The target was a GNAT family acetyltransferase from Actinopolyspora, or possibly one domain of it. Its site consisted mainly of a helix near the N terminus and the loops around it, and the binder was a 78-residue minibinder that faced this surface with two helices and their connecting loop.

Target sequence: MSVEIRKAERGEEQRLTWIQRQAWSPETSPAPPRPSGESIFDGHVEAGNVLVADASGLAVGFSKLVPLTTSSPRLAGTGDHVQQLHGLSVLPDHRGRGIARMMLAAVRAESLRRGATRVTLRVLGTNQRAMRLYRAAGYEVEGRLRGEFRIGDRFVDEVLMALELSS

Starting binder sequence: MDDDDDDDDERARRREVERHMRRRMEDMAEALRDGIVSLDEAYRQLMATAEEWLEYYGLPGLRRRYERILRRWARRFR

Folding the sequences together gives this model.
């Protein structure tokens, strides 16, 4: 089965929200699942900031890659070199097929095209699978916020990771 | 004695899987009604989710039970 990474298109909102809900678990997010009627193109996120894994014409995963200055406009001039990776979702029945690695390669390539020298992300300390994936893609831990969230009866760390981009 | 502790722990893990799967099945039913997903895709996603969660909770022996549950659930949408 052929998988391509492309930018999202208008009209995919329901499918992408559904993908995010299917990928959600307590280990991956401190917030409840996004409501089924709520668009992932909410606020400052546009289709051009969303990369989609397309399996033979069907979206099966996505990730949001947002310039820091889009989410924090007051940092224009000082934050122009930073992209933020806001999650990485792959449908359960498509996991283990290298799709997440393909999306991370696309994140890197798109960040370079945007002129970025850094890509940052946040991941729950309970999400060991994601941390291994990011590390294999060249991300390194830069910080740990201990006990940042309470999920059920447990306090969960938030881990800050970054990829340094050359040239 | 150890058997009693193992049974209580297993029951707790089984309840947790059941809770998560119930929520996921309800969400999938909504997606089916909204035309977001086909029944075949819905079934595949639910089975894959069940397999992941059963592995995570150390309950692989319940795979056939969930297969039966999800087949029964799917028949409601024929």
């Amino acid at each position: 089965m052929s998988v391509e990474i492309r930018k999202a298109e208008r009209g995919e909102e329901q499918r992408l929200t559904w993908i995010q809900r299917q990928a959600w678990s307590p280990e991956t997010s401190p917030a409840p699942p996004r409501p089924s009627g709520e668009s992932i193109f909410d606020g400052h996120v546009e289709a051009g900031n969303v990369l989609v894994a397309d399996a033979s014409g069907l979206a099966v995963g996505f990730s949001k890659l947002v310039p820091l200055t889009t989410s924090s406009p007051r940092l224009a001039g000082t934050g122009d070199h930073v992209q933020q990776l806001h999650g990485l979702s792959v449908l359960p029945d498509h996991r283990g097929r290298g799709i997440a690695r393909m999306m991370l390669a696309a994140v890197r390539a798109e960040s370079l095209r945007r002129g970025a020298t850094r890509v940052t992300l946040r991941v729950l300390g309970t999400n060991q699978r994601a941390m291994r994936l990011y590390r294999a893609a060249g991300y390194e831990v830069e910080g740990r916020l201990r006990g940042e969230f309470r999920i059920g009866d447990r306090f969960v760390d938030e881990v800050l990771m970054a990829l340094e981009l050359s040239s | 004695m150890d058997d009693d502790d193992d049974d209580d722990d297993e029951r707790a893990r089984r309840r947790e899987v059941e809770r998560h799967m119930r929520r996921r099945m309800e969400d999938m039913a909504e997606a089916l009604r909204d035309g977001i997903v086909s029944l075949d895709e819905a079934y595949r996603q639910l089975m894959a989710t069940a397999e992941e969660w059963l592995e995570y909770y150390g309950l692989p022996g319940l795979r056939r039970r969930y297969e039966r549950i999800l087949r029964r659930w799917a028949r409601r949408f024929r």

All structures and effects on binding described here came from a predictive model, and none was measured in a laboratory.

The first mutant changed methionine 28 to asparagine in the binder's first helix, where the methionine had rested against target Trp18. Predicted affinity rose sharply, and the mutant became the current lead. Asn28 hydrogen-bonded to target Trp18 and Gln22, suggesting that a short amide suited these polar groups better than a hydrophobic chain did.

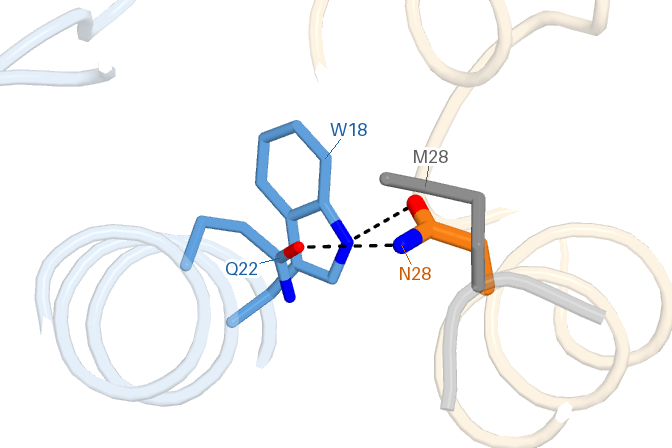
Methionine 28 to asparagine beside target Trp18 and Gln22, with the old side chain gray, the new one orange and target residues blue. Here and below, any dashes link polar atoms that lie close in one sampled model; the text counts only contacts that most of the models share.

With Asn28 carried forward, alanine 31 to glutamate replaced a first-helix methyl group that touched target Trp18. The computed effect on binding was strongly unfavorable. Glu31 kept that contact, hydrogen-bonded to target Trp18 and Ser36, and formed a salt bridge with target Arg21. However, binder Glu30 lost its hydrogen bond to target Ser36, and binder Ile36 its contact with target Arg15, so the larger residue probably displaced its neighbors.

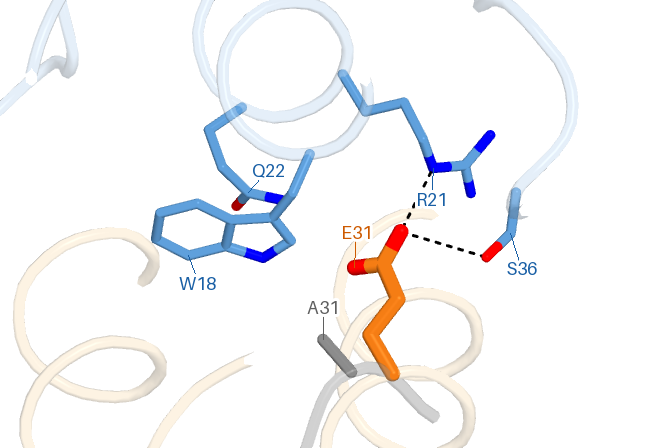
Alanine 31 to glutamate, with target Trp18, Arg21, Gln22 and Ser36.

In the second helix, glutamate 41 to aspartate shortened a side chain that paired with target Arg15 and lay against target Trp18. The complex was predicted to form less readily. Asp41 retained the salt bridge but left the tryptophan and sat near target Asp93, where like charges may have repelled. Binder Glu52 also stopped packing against target Arg95.

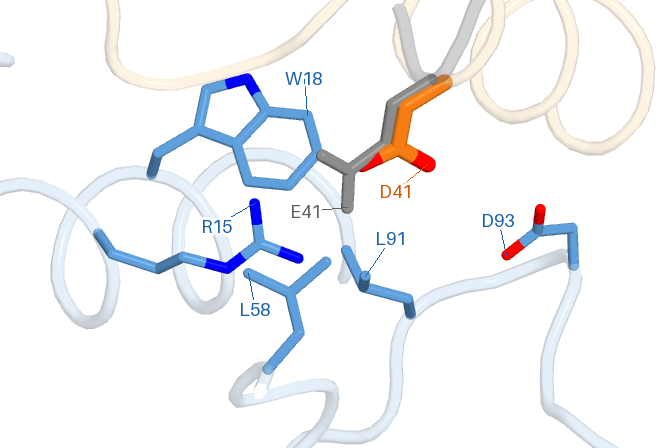
Glutamate 41 to aspartate, with target Arg15, Trp18 and Asp93.

Tryptophan 53 to phenylalanine shrank a second-helix ring that leaned on target Ser25 and Pro26. In the model, the mutant behaved much like the current lead, which was retained. Phe53 only grazed Ser25, implying that close packing on this loop contributed little.

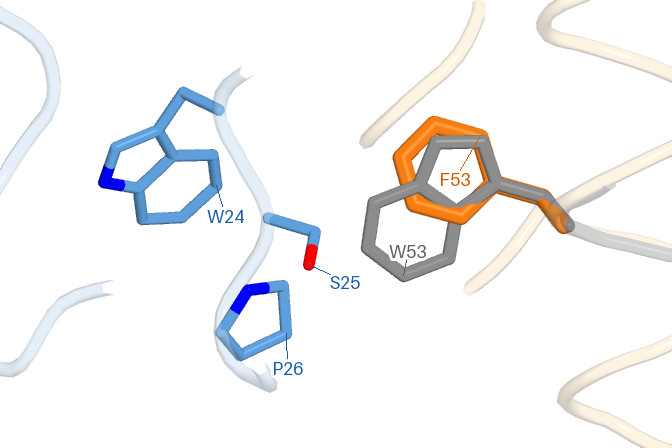
Tryptophan 53 to phenylalanine, with target Trp24, Ser25 and Pro26.

Glutamine 45 to phenylalanine altered a second-helix residue that touched target Trp18, Leu91 and Asp93 and hydrogen-bonded to the aspartate's side chain and backbone. This mutant was expected to bind far less avidly than the current lead. The ring gave up those contacts for target Gln22 and Pro92, perhaps because it was too bulky to fit where glutamine had.

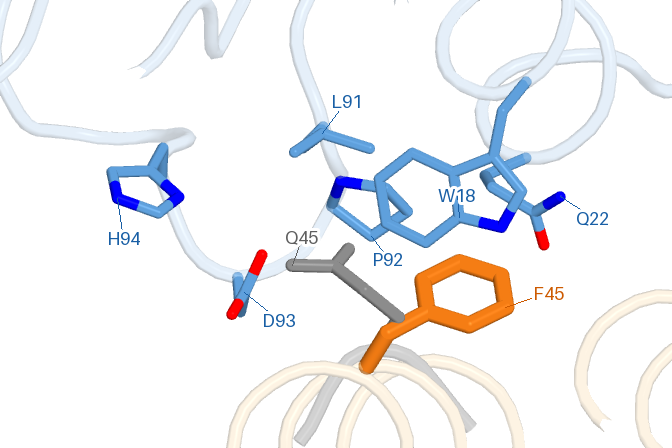
Glutamine 45 to phenylalanine, with target Trp18, Gln22 and Leu91 through His94.

Aspartate 27 to threonine removed a first-helix charge that formed a salt bridge with target Arg21 and a hydrogen bond with target Gln22. Predicted binding suffered. Thr27 still touched Arg21 and hydrogen-bonded to it, but a neutral hydroxyl apparently could not replace both the charge pairing and the link to Gln22.

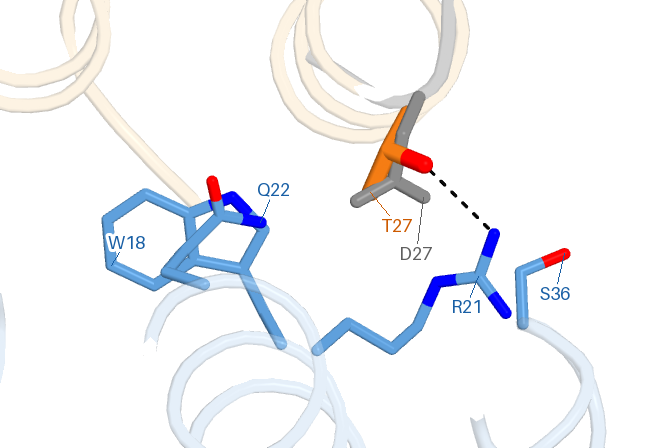
Aspartate 27 to threonine, with target Trp18, Arg21, Gln22 and Ser36.

Glutamate 41 to alanine cut back the side chain that reached target Arg15 and Trp18. Modelled affinity fell. Ala41 made no lasting contact, and binder Glu52 no longer packed against target Arg95, although binder Ile36 gained a backbone hydrogen bond to target Arg15. Together with the aspartate mutant, this suggested that the position needed glutamate's reach, and that charge alone was insufficient.

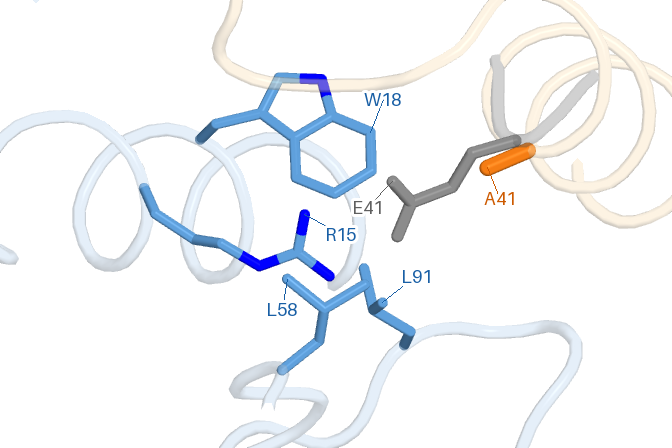
Glutamate 41 to alanine, with target Arg15, Trp18, Leu58 and Leu91.

Alanine 31 to glutamine put a long, neutral side chain where the methyl group met target Trp18. The predicted effect was unfavorable. Gln31 still touched the tryptophan, but binder Ile36 came away from target Arg15 and Trp18. Since glutamate had also disturbed Ile36, size was the likely common problem.

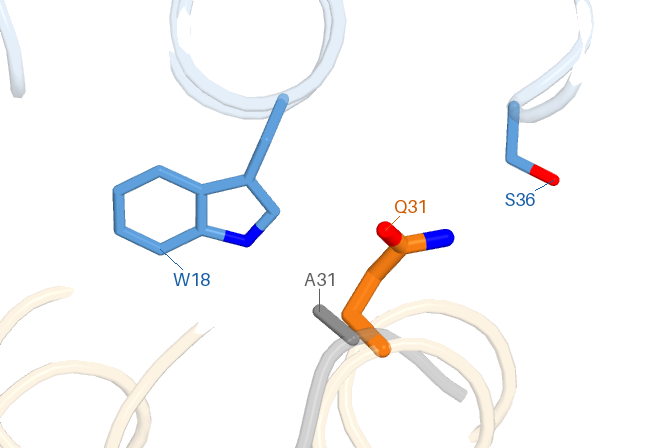
Alanine 31 to glutamine, with target Trp18 and Ser36.

Asparagine 28 to phenylalanine exchanged the amide that hydrogen-bonded to target Trp18 and Gln22 for an aromatic ring. The complex was computed to form far less readily. The model could not place the binder reliably, so no new contacts could be read, and lost hydrogen bonds or added bulk remained only plausible causes.

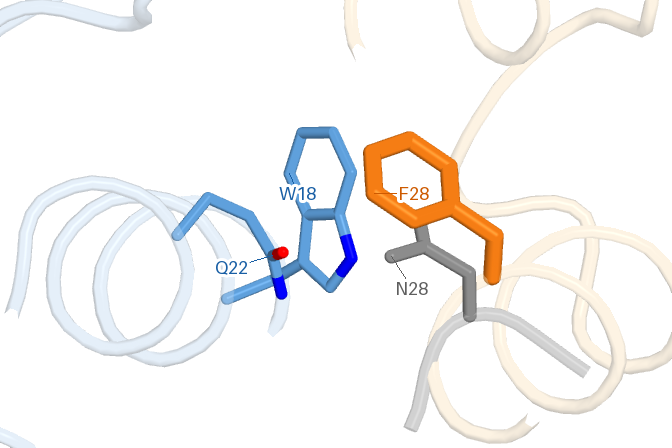
Asparagine 28 to phenylalanine, with target Trp18 and Gln22.

Glutamate 52 to glycine removed a second-helix side chain that lay along target Arg95 in a salt bridge. The mutant behaved in prediction as roughly the equal of the current lead and was not kept. Gly52 had no stable partner on the target, so the salt bridge appeared dispensable.

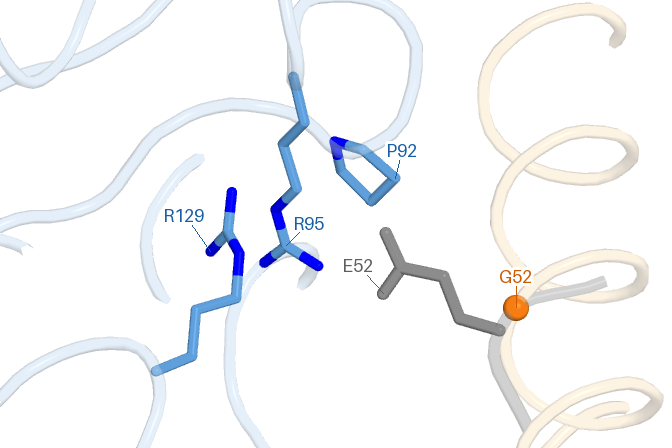
Glutamate 52 to glycine, with target Pro92, Arg95 and Arg129.

Glutamate 52 to glutamine neutralized the same partner of target Arg95 while preserving its length. This binder was expected to bind about as avidly as the current lead, which stayed in place. Gln52 hydrogen-bonded to Arg95 and the backbone of target Pro92, but given the glycine result, these bonds probably mattered little.

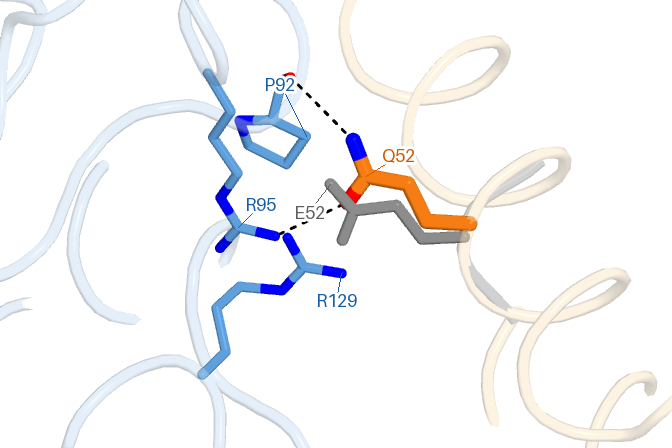
Glutamate 52 to glutamine, with target Pro92, Arg95 and Arg129.

Arginine 44 to lysine changed a second-helix residue that touched target Asp93 and formed a salt bridge with it. Predicted binding was essentially unaffected, and arginine was retained. Lys44 touched Asp93 without the bridge, and binder Glu52 lost its packing against target Arg95, suggesting that neither interaction was essential.

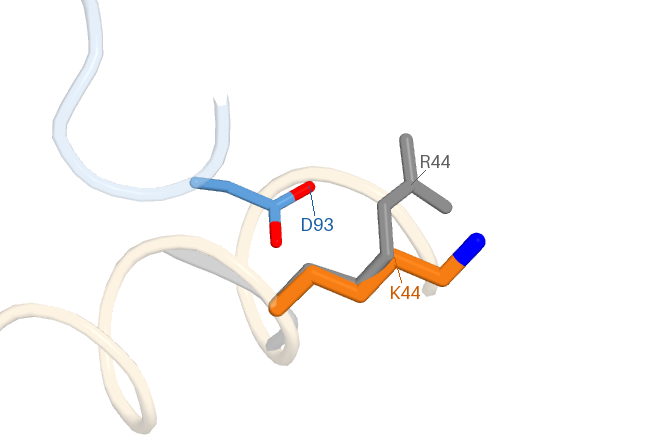
Arginine 44 to lysine, with target Asp93.

Tyrosine 56 to phenylalanine took the hydroxyl from a second-helix ring resting on target Glu27. Computed affinity stayed about where it was, and the mutation was set aside. Phe56 held the same contact, while binder Asn28 gained packing against target Trp18. The hydroxyl seemed unnecessary.

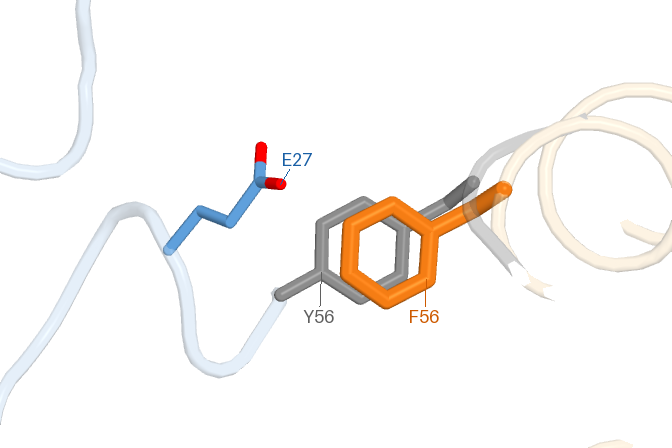
Tyrosine 56 to phenylalanine, with target Glu27.

Glutamine 45 to valine replaced the residue that touched target Trp18, Leu91 and Asp93 and hydrogen-bonded to Asp93. The predicted effect was favorable, and this mutant, carrying Asn28 and Val45, became the current lead. Val45 nestled against target Trp18 and Gln22, and binder Asn28 gained packing against Trp18. A compact hydrophobic group probably fitted beside the tryptophan where phenylalanine could not, outweighing the lost hydrogen bonds.

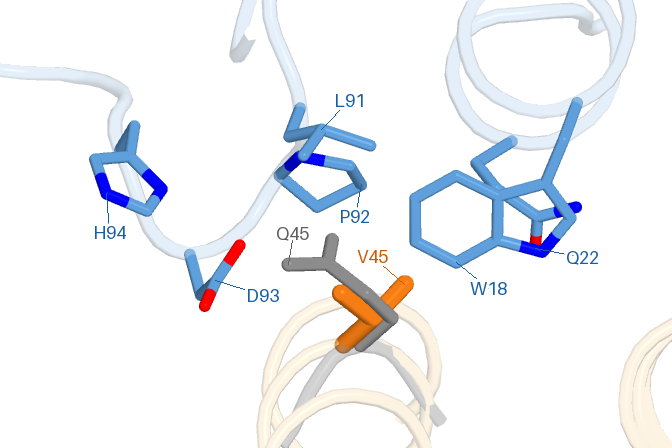
Glutamine 45 to valine, with target Trp18, Gln22 and Leu91 through His94.

Methionine 1 to phenylalanine changed the binder's N-terminal loop residue, which had no persistent contact with the target. The complex was predicted to form about as readily, and methionine stayed. Phe1 found no regular partner either, presumably because it lay too far from the site.

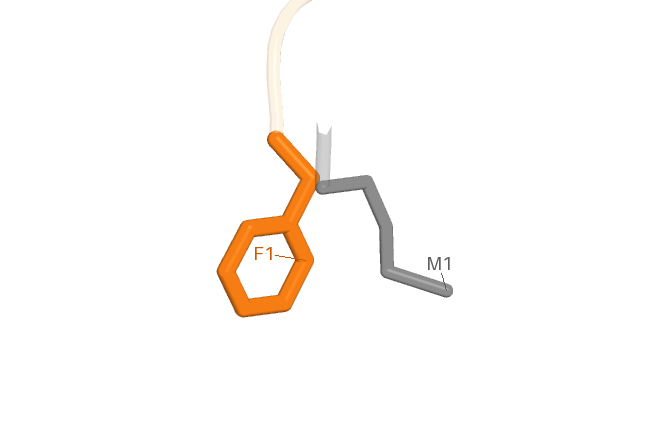
Methionine 1 to phenylalanine, with no target residue near enough to be drawn.

Isoleucine 36 to glutamate placed a charge in the loop between the binder's helices, where isoleucine had lain against target Gln14, Arg15 and Trp18. The mutant behaved as a weaker binder in the model. Glu36 only brushed Gln14 and Arg15, and binder Asn28 and Ala31 both lost their packing against Trp18. The hydrophobic side chain had likely helped seat this whole region.

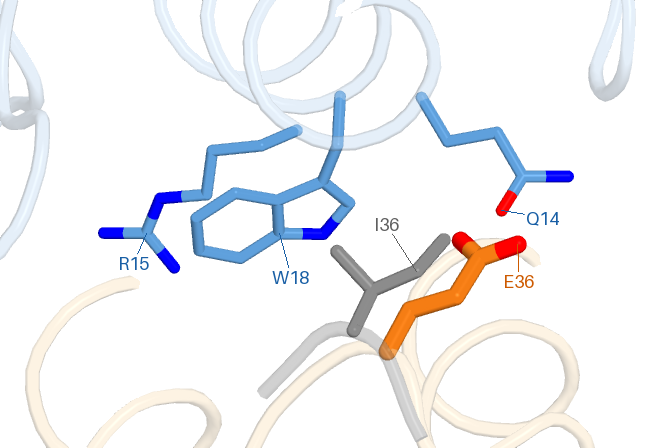
Isoleucine 36 to glutamate, with target Gln14, Arg15 and Trp18.

Tyrosine 56 to histidine substituted a smaller ring for the one touching target Glu27. The mutant was expected to bind about as avidly as the current lead and was not adopted. His56 preserved the contact, as phenylalanine had, suggesting that various rings could serve there.

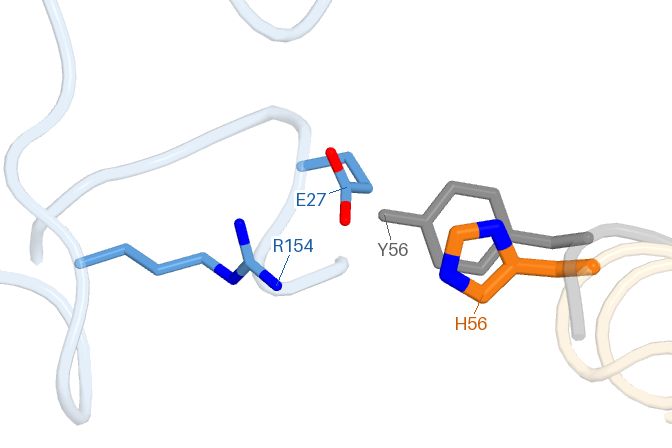
Tyrosine 56 to histidine, with target Glu27 and Arg154.

The best design overall combined methionine 28 to asparagine with glutamine 45 to valine. It was predicted to bind far better than the starting binder, and its interface was modelled with confidence.

Final binder sequence: MDDDDDDDDERARRREVERHMRRRMEDNAEALRDGIVSLDEAYRVLMATAEEWLEYYGLPGLRRRYERILRRWARRFR

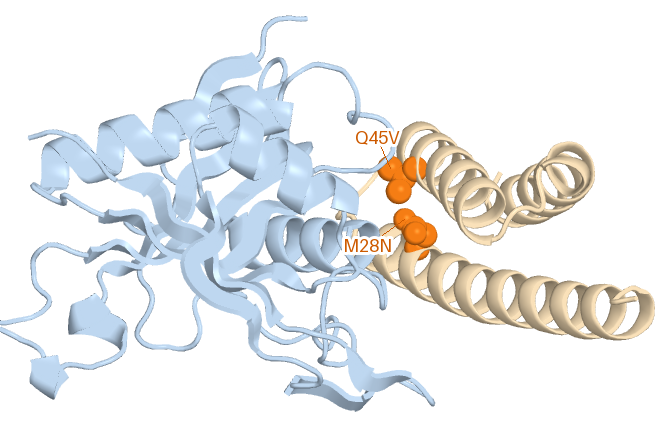
The final complex, with the target pale blue, the binder pale orange and the side chains that differ from the start as orange spheres.

The predictions favored a binder that fitted closely around target Trp18. On the binder, that meant a small hydrogen-bonding amide at position 28, alanine at 31, a hydrophobic residue at 36 and a compact hydrophobic one at 45. They also favored acidic partners for the nearby arginines, with binder Asp27 facing target Arg21 and binder Glu41 long enough to reach both target Arg15 and Trp18. Binder Arg24 hydrogen-bonded to the target backbone at Gln22 and Trp24, but its importance went untested.

Binder positions 1, 44, 52, 53 and 56 tolerated the single mutations tried, without a clear predicted gain. The changes that the predictions disfavored were phenylalanine at 28 or 45, long side chains at 31, a negative charge at 36, a shorter residue at 41 and loss of the acid at 27.